The starting design was a nanobody (VHH) modelled against a tetratricopeptide repeat protein from Cyanophyceae, lying across a mostly helical surface.

Target sequence: MKGKVLTGLGELSQLQNDYETAFSYHTQAIAILEKLGAKCDLAEAYYQLGLTYQETGELAQSQDDFNRAIKLWEQINAPKQMARVRESIKK

Starting nanobody: QVQLQESGGGLVQAGGSLRLSCAASGSIRSIKRMGWYRQAPGKQRELVAHSFAGGGTRYADSVKGRFTISRDNAKNTVYLQMNSLKPEDTAVYYCNAGVQESRGLYYQYWGQGTQVTVSS

Folding the sequences together gives this model.
Amino acid sequence: MKGKVLTGLGELSQLQNDYETAFSYHTQAIAILEKLGAKCDLAEAYYQLGLTYQETGELAQSQDDFNRAIKLWEQINAPKQMARVRESIKK
Amino acid sequence: QVQLQESGGGLVQAGGSLRLSCAASGSIRSIKRMGWYRQAPGKQRELVAHSFAGGGTRYADSVKGRFTISRDNAKNTVYLQMNSLKPEDTAVYYCNAGVQESRGLYYQYWGQGTQVTVSS
Repeated sequence: MKGKVLTGLGELSQLQNDYETAFSYHTQAIAILEKLGAKCDLAEAYYQLGLTYQETGELAQSQDDFNRAIKLWEQINAPKQMARVRESIKK
Repeated sequence: QVQLQESGGGLVQAGGSLRLSCAASGSIRSIKRMGWYRQAPGKQRELVAHSFAGGGTRYADSVKGRFTISRDNAKNTVYLQMNSLKPEDTAVYYCNAGVQESRGLYYQYWGQGTQVTVSS
């Protein structure tokens, strides 16, 4: 779906160190995925937004978005994804 | 290399509205993100909103639905429309600009701040 594609484009932008394009894709993905109620894909978009903020050194914003991802994945009982977020926090 | 100048702060009664402006000058071509932070007395500075050059916005939960960030790229200006103001919104509001170098280096610039006071 369009939200999932935008998250993928944000991930590619982050791998190219184009953090502002990544921010743009992830925030647009979140807006779409919130309207759809797609909790798993929404959690992924928040996780990726958190990684982008981590790369720019904006740790408070990163933590907020990681926490949003954890809460969503907790609601759908996705412990592997929650562990992935916690591993990124330790970084 | 980037200078940010805020305006629009002031005293307003609870339930009222204010519009903050922040004009950027200097090496403005490198600005990718603009936004607003705030700091109340005795508290840490917190994000209010970001606006990203390619589109998209991000808001703090405490202001979502009440505040709107917008940009005028022709004027290199970012705005914060603040509606339904509460005493808890009282703070110094700082404009912020994010600049990214091609090799992944990232810098932030800050304005001097503008006081917003919301009386009950």

Residues are numbered sequentially along each chain, not by an antibody scheme. All structures and changes in binding were computed, and none was checked by experiment.

In the nanobody's CDR2, F52 packed against target F23, S24 and T27, the backbones of G54 and G55 hydrogen-bonded to target S24, and H50 packed and hydrogen-bonded with target Y53. Binder R58 lay against target Y53 and Q61 and formed a salt bridge with D65, close to the like-charged R68. In CDR1, K32 rested on target E20 and R33 paired with target E58. In CDR3, Q100 hydrogen-bonded to the backbone of target N17 and Y19, and Y106 to target E20. Framework residues also took part: Y37 hydrogen-bonded to target E58 and Q61, L47 packed on Q61, and D61 and K64 paired with target R68 and E34, respectively.

Each candidate carried substitutions in the nanobody and was compared with the template, the best design up to that point.

The first candidate combined G55D, T57I and Y106T and was predicted to bind much more weakly. It had no reliable pose, so explanations rest on the template. Threonine may have been too short to replace Y106 against target E20 and T56, while aspartate may have strained the glycine backbone that bonded to target S24.

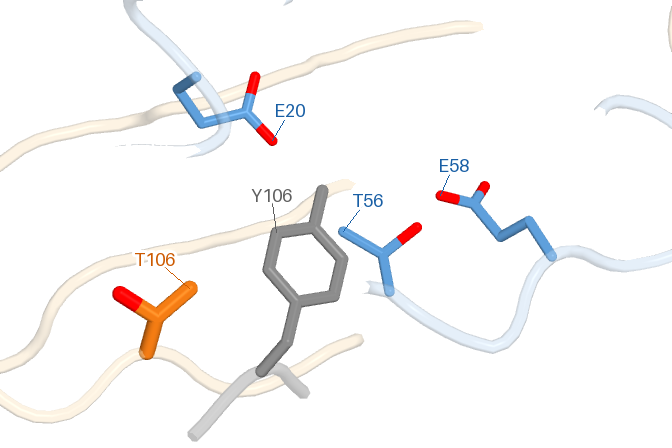
Y106T laid onto the template's pose near target E20, T56 and E58, with the old side chain gray, the new one orange and target residues blue. Here and below, any dashes link polar atoms that lie close in one sampled model; a bond that most other predictions lack is treated as absent in the text.

G54D alone was expected to hurt binding, and its placement was uncertain. Glycine lets a backbone approach a helix closely, so adding a charged side chain plausibly disturbed the hydrogen bond to target S24.

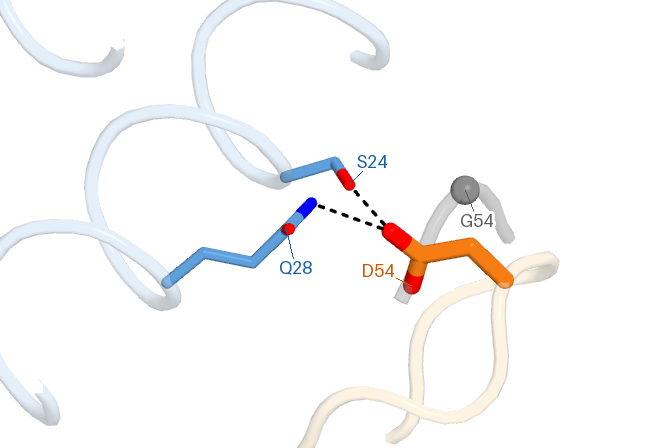
G54D beside target S24 and Q28.

Together, F52H, Y59D and Q100T were predicted to diminish binding sharply, and no dependable pose emerged. Histidine made the ring on target F23 more polar, threonine shortened the reach toward target N17 and Y19, and aspartate replaced a tyrosine that only grazed target R68. Their effects could not be separated.

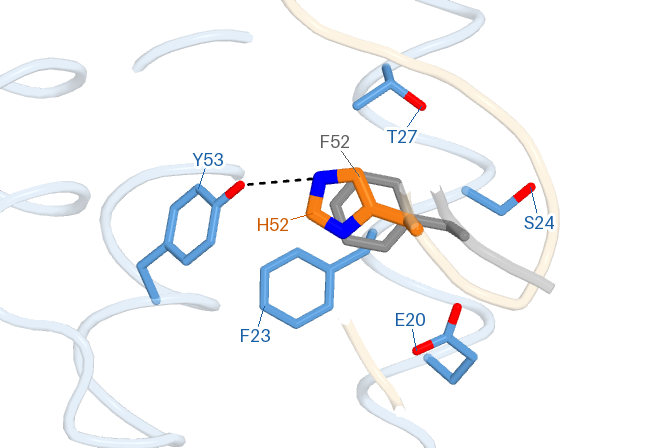
F52H with target E20, F23, S24, T27 and Y53.

A candidate with K32R, T57Y and R58F was predicted to bind more weakly and could not be placed with confidence. Phenylalanine could not keep R58's salt bridge to target D65, a possible cause, although tyrosine also added bulk near target T27.

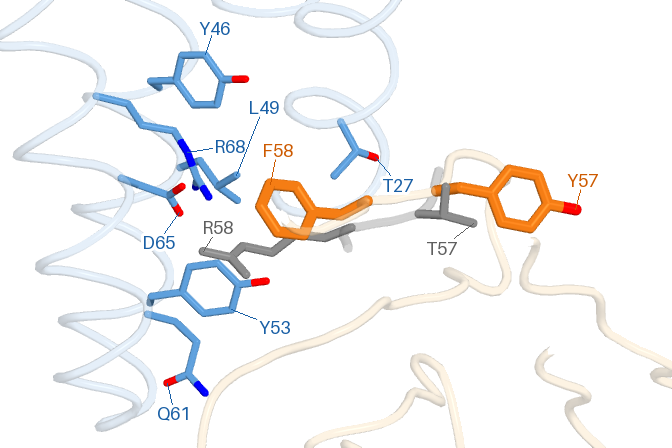
R58F and T57Y amid target T27, Y46, L49, Y53, Q61, D65 and R68.

The combination of K32Y, R58F and G104D was expected to hurt greatly, again without a trustworthy pose. It removed two positive charges and added a negative one, probably a poor match for a surface bearing target D18, E20 and D65.

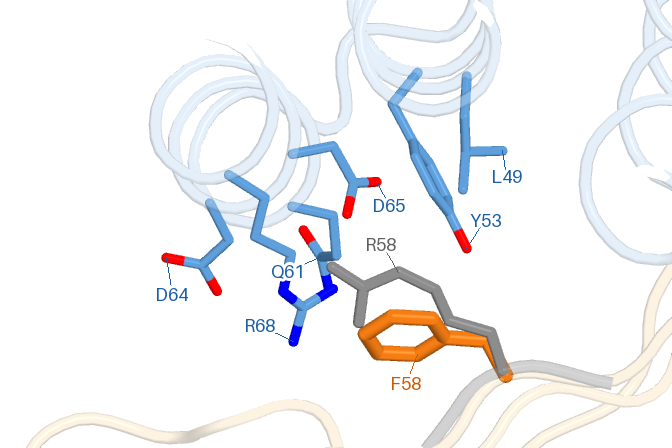
R58F laid onto the template's pose near target L49, Y53, Q61, D64, D65 and R68.

G98V, in CDR3, was predicted to bind much more tightly. The glycine had made no steady contact, and valine only brushed target E20, but the interface shifted around it. Binder R33 gained packing on target E20 and F23, and R58 gained a hydrogen bond to the backbone of target Q61. Binder Y37 lost both its hydrogen bonds, and Q100 lost the one to target N17. Branched valine restricts backbone motion, so it may have steadied the loop and helped seat neighbouring residues. This candidate became the template.

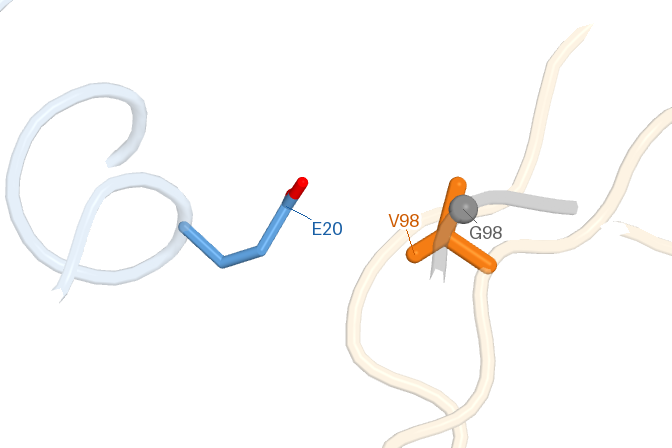
G98V near target E20.

F52H, now by itself, was predicted to diminish binding severely and left the pose unresolved. The phenyl ring had covered target F23, S24 and T27, and a smaller, more polar ring presumably suited that patch poorly.

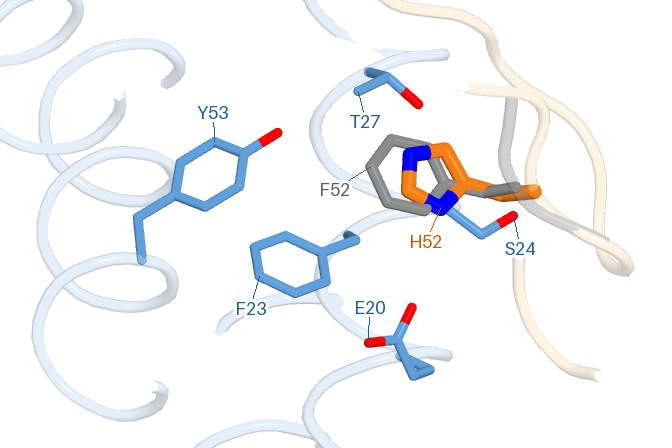
F52H facing target E20, F23, S24, T27 and Y53.

Pairing K32R with Q108K gave a candidate predicted to bind far more weakly, with no reliable placement. Arginine preserved the charge beside target E20, and binder Q108 had no steady contact to lose, so the contacts did not explain this result.

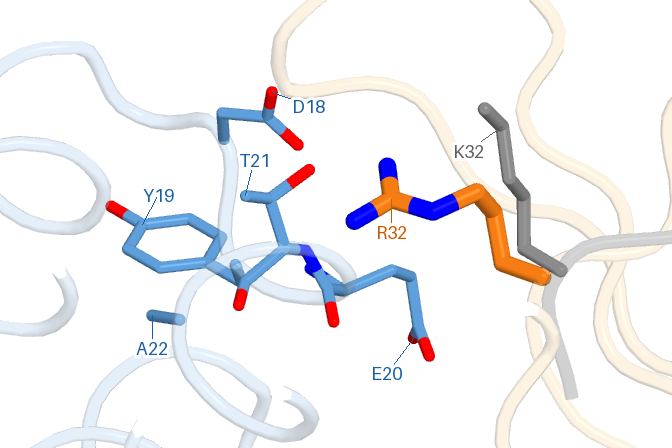
K32R laid onto the template's pose beside target D18, Y19, E20, T21 and A22.

F52L with Y106L was expected to hurt badly, and the complex was again uncertain. Both sites stayed hydrophobic but lost flat rings, one against target F23 and the other against target E20. Position 52 may need shape as well as hydrophobicity, though this pair could not establish that.

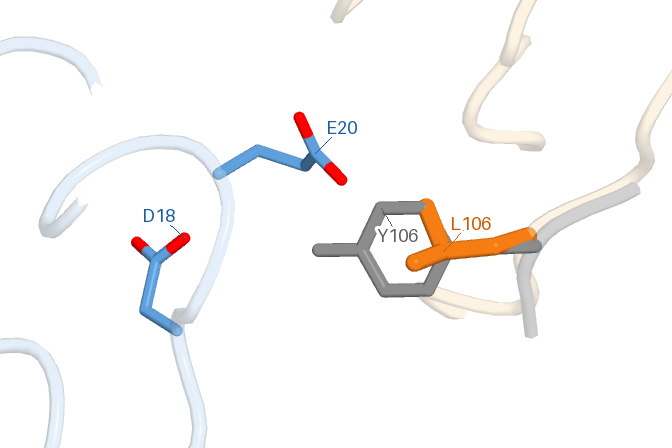
Y106L laid onto the template's pose near target D18 and E20.

R58K, Y59D and V98K together were predicted to diminish binding greatly and yielded no credible pose. Lysine kept the charge at 58 but lacked arginine's broad hydrogen-bonding group for target Q61 and D65. The candidate also gave up valine 98 and altered Y59, whose backbone now bonded to target R68. Any of these could have mattered.

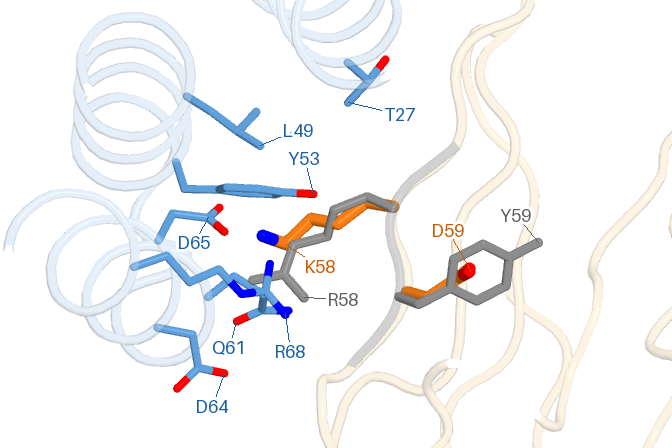
R58K and Y59D laid onto the template's pose among target T27, L49, Y53, Q61, D64, D65 and R68.

The set K32R, A53S and Y106Q was predicted to boost binding. Where lysine had only packed on target E20, R32 kept that packing and added a salt bridge to target D18 and a hydrogen bond to T21, as arginine's several donors allow. Binder S53, like the alanine, made no steady contact, and Q106 only skimmed the E20 on which tyrosine had packed. The new bonds make R32 an appealing explanation, but it was not isolated and had appeared in two losing candidates. All three substitutions entered the template.

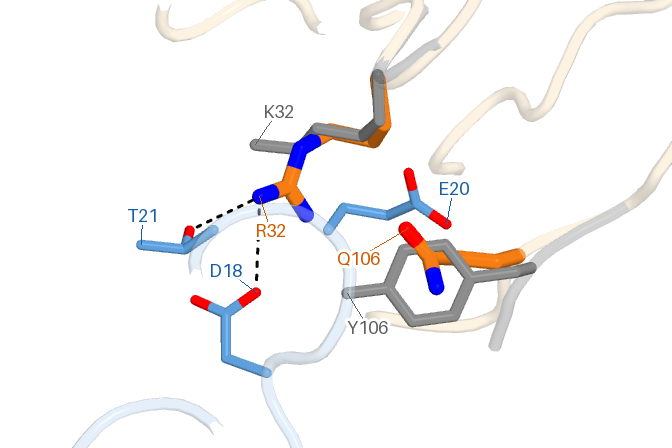
K32R and Y106Q with target D18, E20 and T21.

With R32K, Y59F and V98L, the nanobody was predicted to bind much more weakly and had no well-defined pose. Returning to lysine probably gave up the bonds to target D18 and T21, while leucine may have supported CDR3 differently from valine. Y59F removed only a hydroxyl from a residue that bonded through its backbone.

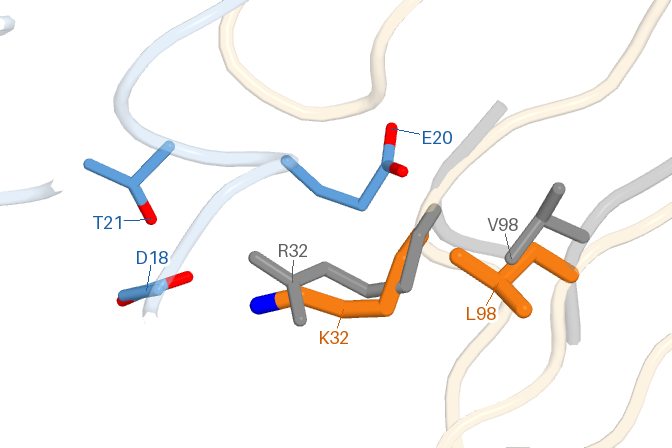
R32K and V98L near target D18, E20 and T21.

L105R and Q108K, both in CDR3, were expected to help. Neither old residue had a steady contact; R105 had none either, and K108 just reached target E58. Extra positive charge may have complemented the acidic surface from a distance, although Q108K had earlier been part of a losing pair. Both were carried into the template.

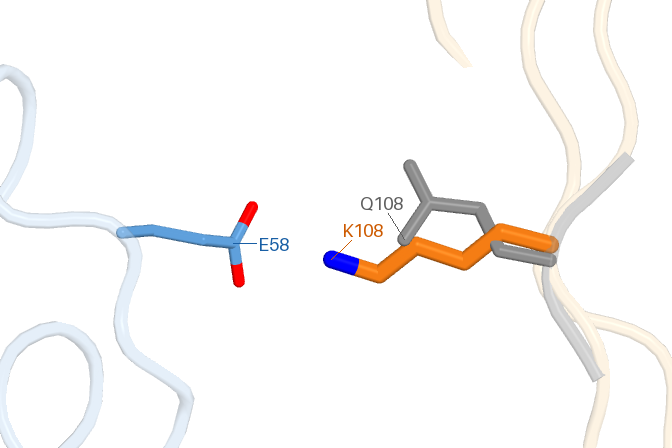
Q108K near target E58.

H50G was predicted to diminish binding steeply, with no convincing pose. Removing the side chain took away both packing and a hydrogen bond with target Y53, and likely left a cavity.

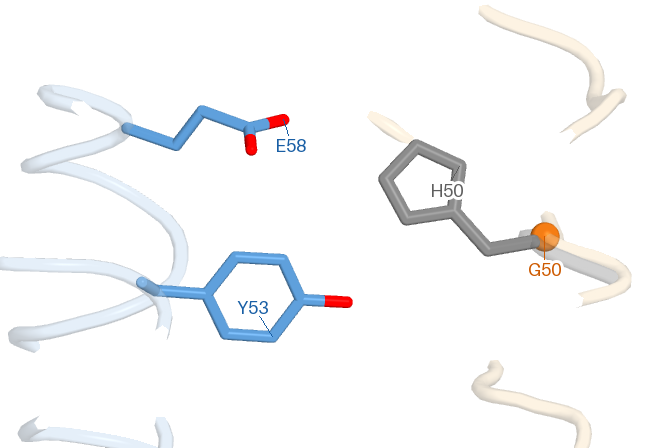
H50G laid onto the template's pose near target Y53 and E58.

The reversion V98G was expected to hurt substantially, and the pose became uncertain. Valine had scarcely touched target E20, so this second isolated comparison with glycine supported an indirect role in shaping CDR3.

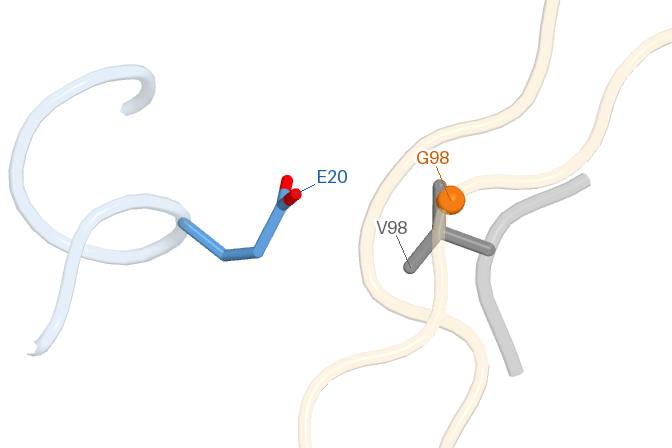
V98G near target E20.

A candidate carrying R32H and G54S was predicted to bind far more weakly. Histidine still packed on target E20 but lost the bonds to D18 and T21. Serine packed on target S24 in place of glycine's backbone hydrogen bonds to S24 and Q28. Binder G55 also lost its bond to S24, and R58 lost its packing and hydrogen bond with target Q61. As with G54D, a side chain at 54 may have pushed CDR2 off the helix, though here the loss could not be assigned to one substitution.

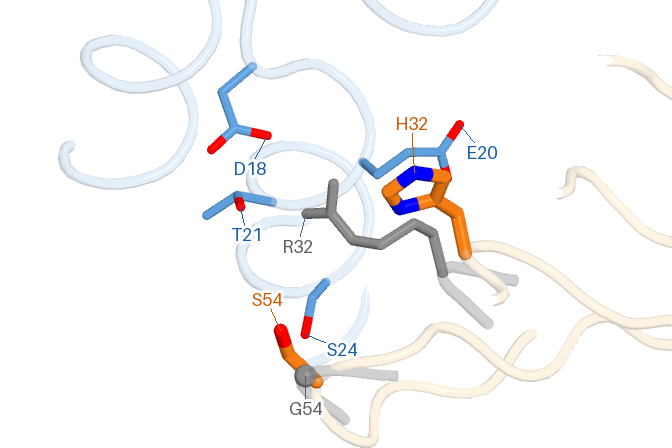
G54S and R32H with target D18, E20, T21 and S24.

H50F, F52L and G56L together were expected to hurt markedly and gave no secure pose. Phenylalanine could not supply the hydrogen bond to target Y53, leucine at 52 removed the ring on target F23, and leucine at 56 may have crowded target T27 and Q28.

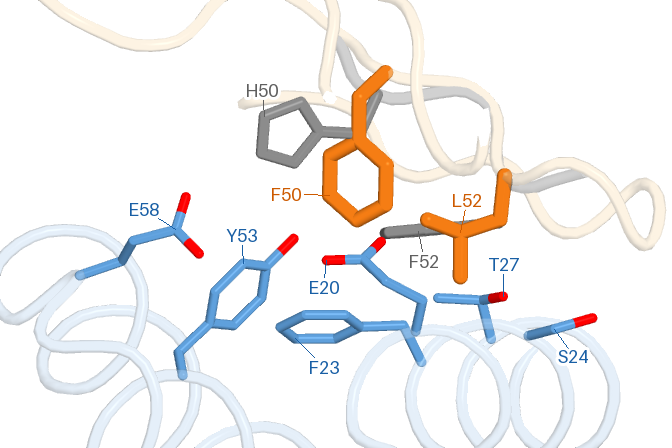
F52L and H50F laid onto the template's pose among target E20, F23, S24, T27, Y53 and E58.

The best design overall carried K32R, A53S, G98V, L105R, Y106Q and Q108K. It was predicted to bind much more tightly than the start, with a confidently modelled interface.

Final nanobody: QVQLQESGGGLVQAGGSLRLSCAASGSIRSIRRMGWYRQAPGKQRELVAHSFSGGGTRYADSVKGRFTISRDNAKNTVYLQMNSLKPEDTAVYYCNAVVQESRGRQYKYWGQGTQVTVSS

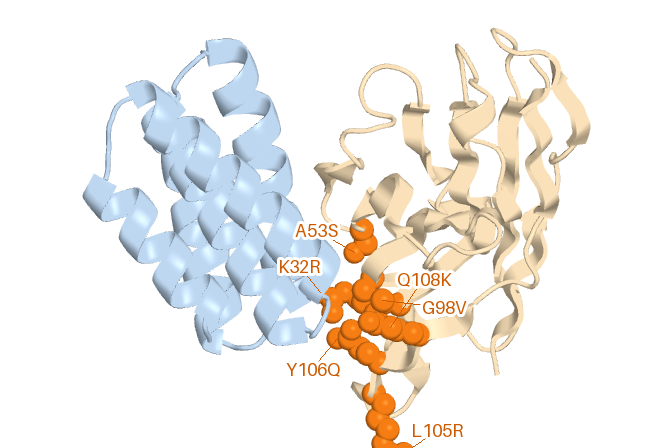
The final complex, with the target pale blue, the binder pale orange and side chains that differ from the start as orange spheres.

For this target, the predictions favored preserving the core of CDR2: phenylalanine at 52 against target F23, S24 and T27, histidine at 50 against target Y53, and glycine at 54, whose backbone, with that of G55, met target S24. Around this core, the favored design used arginines at 32 for target D18 and T21, at 33 for E20 and E58, and at 58 for Q61 and D65, while framework D61 and K64 kept their salt bridges. In CDR3, valine at 98 was clearly preferred to glycine despite little direct contact, and added positive charge helped in one combination.

The predictions argued against a side chain at 54, a polar ring at 52, and glycine at 50 or 98. Replacing R58 and introducing aspartates elsewhere also fared poorly, though only in combinations, so those cautions are less certain.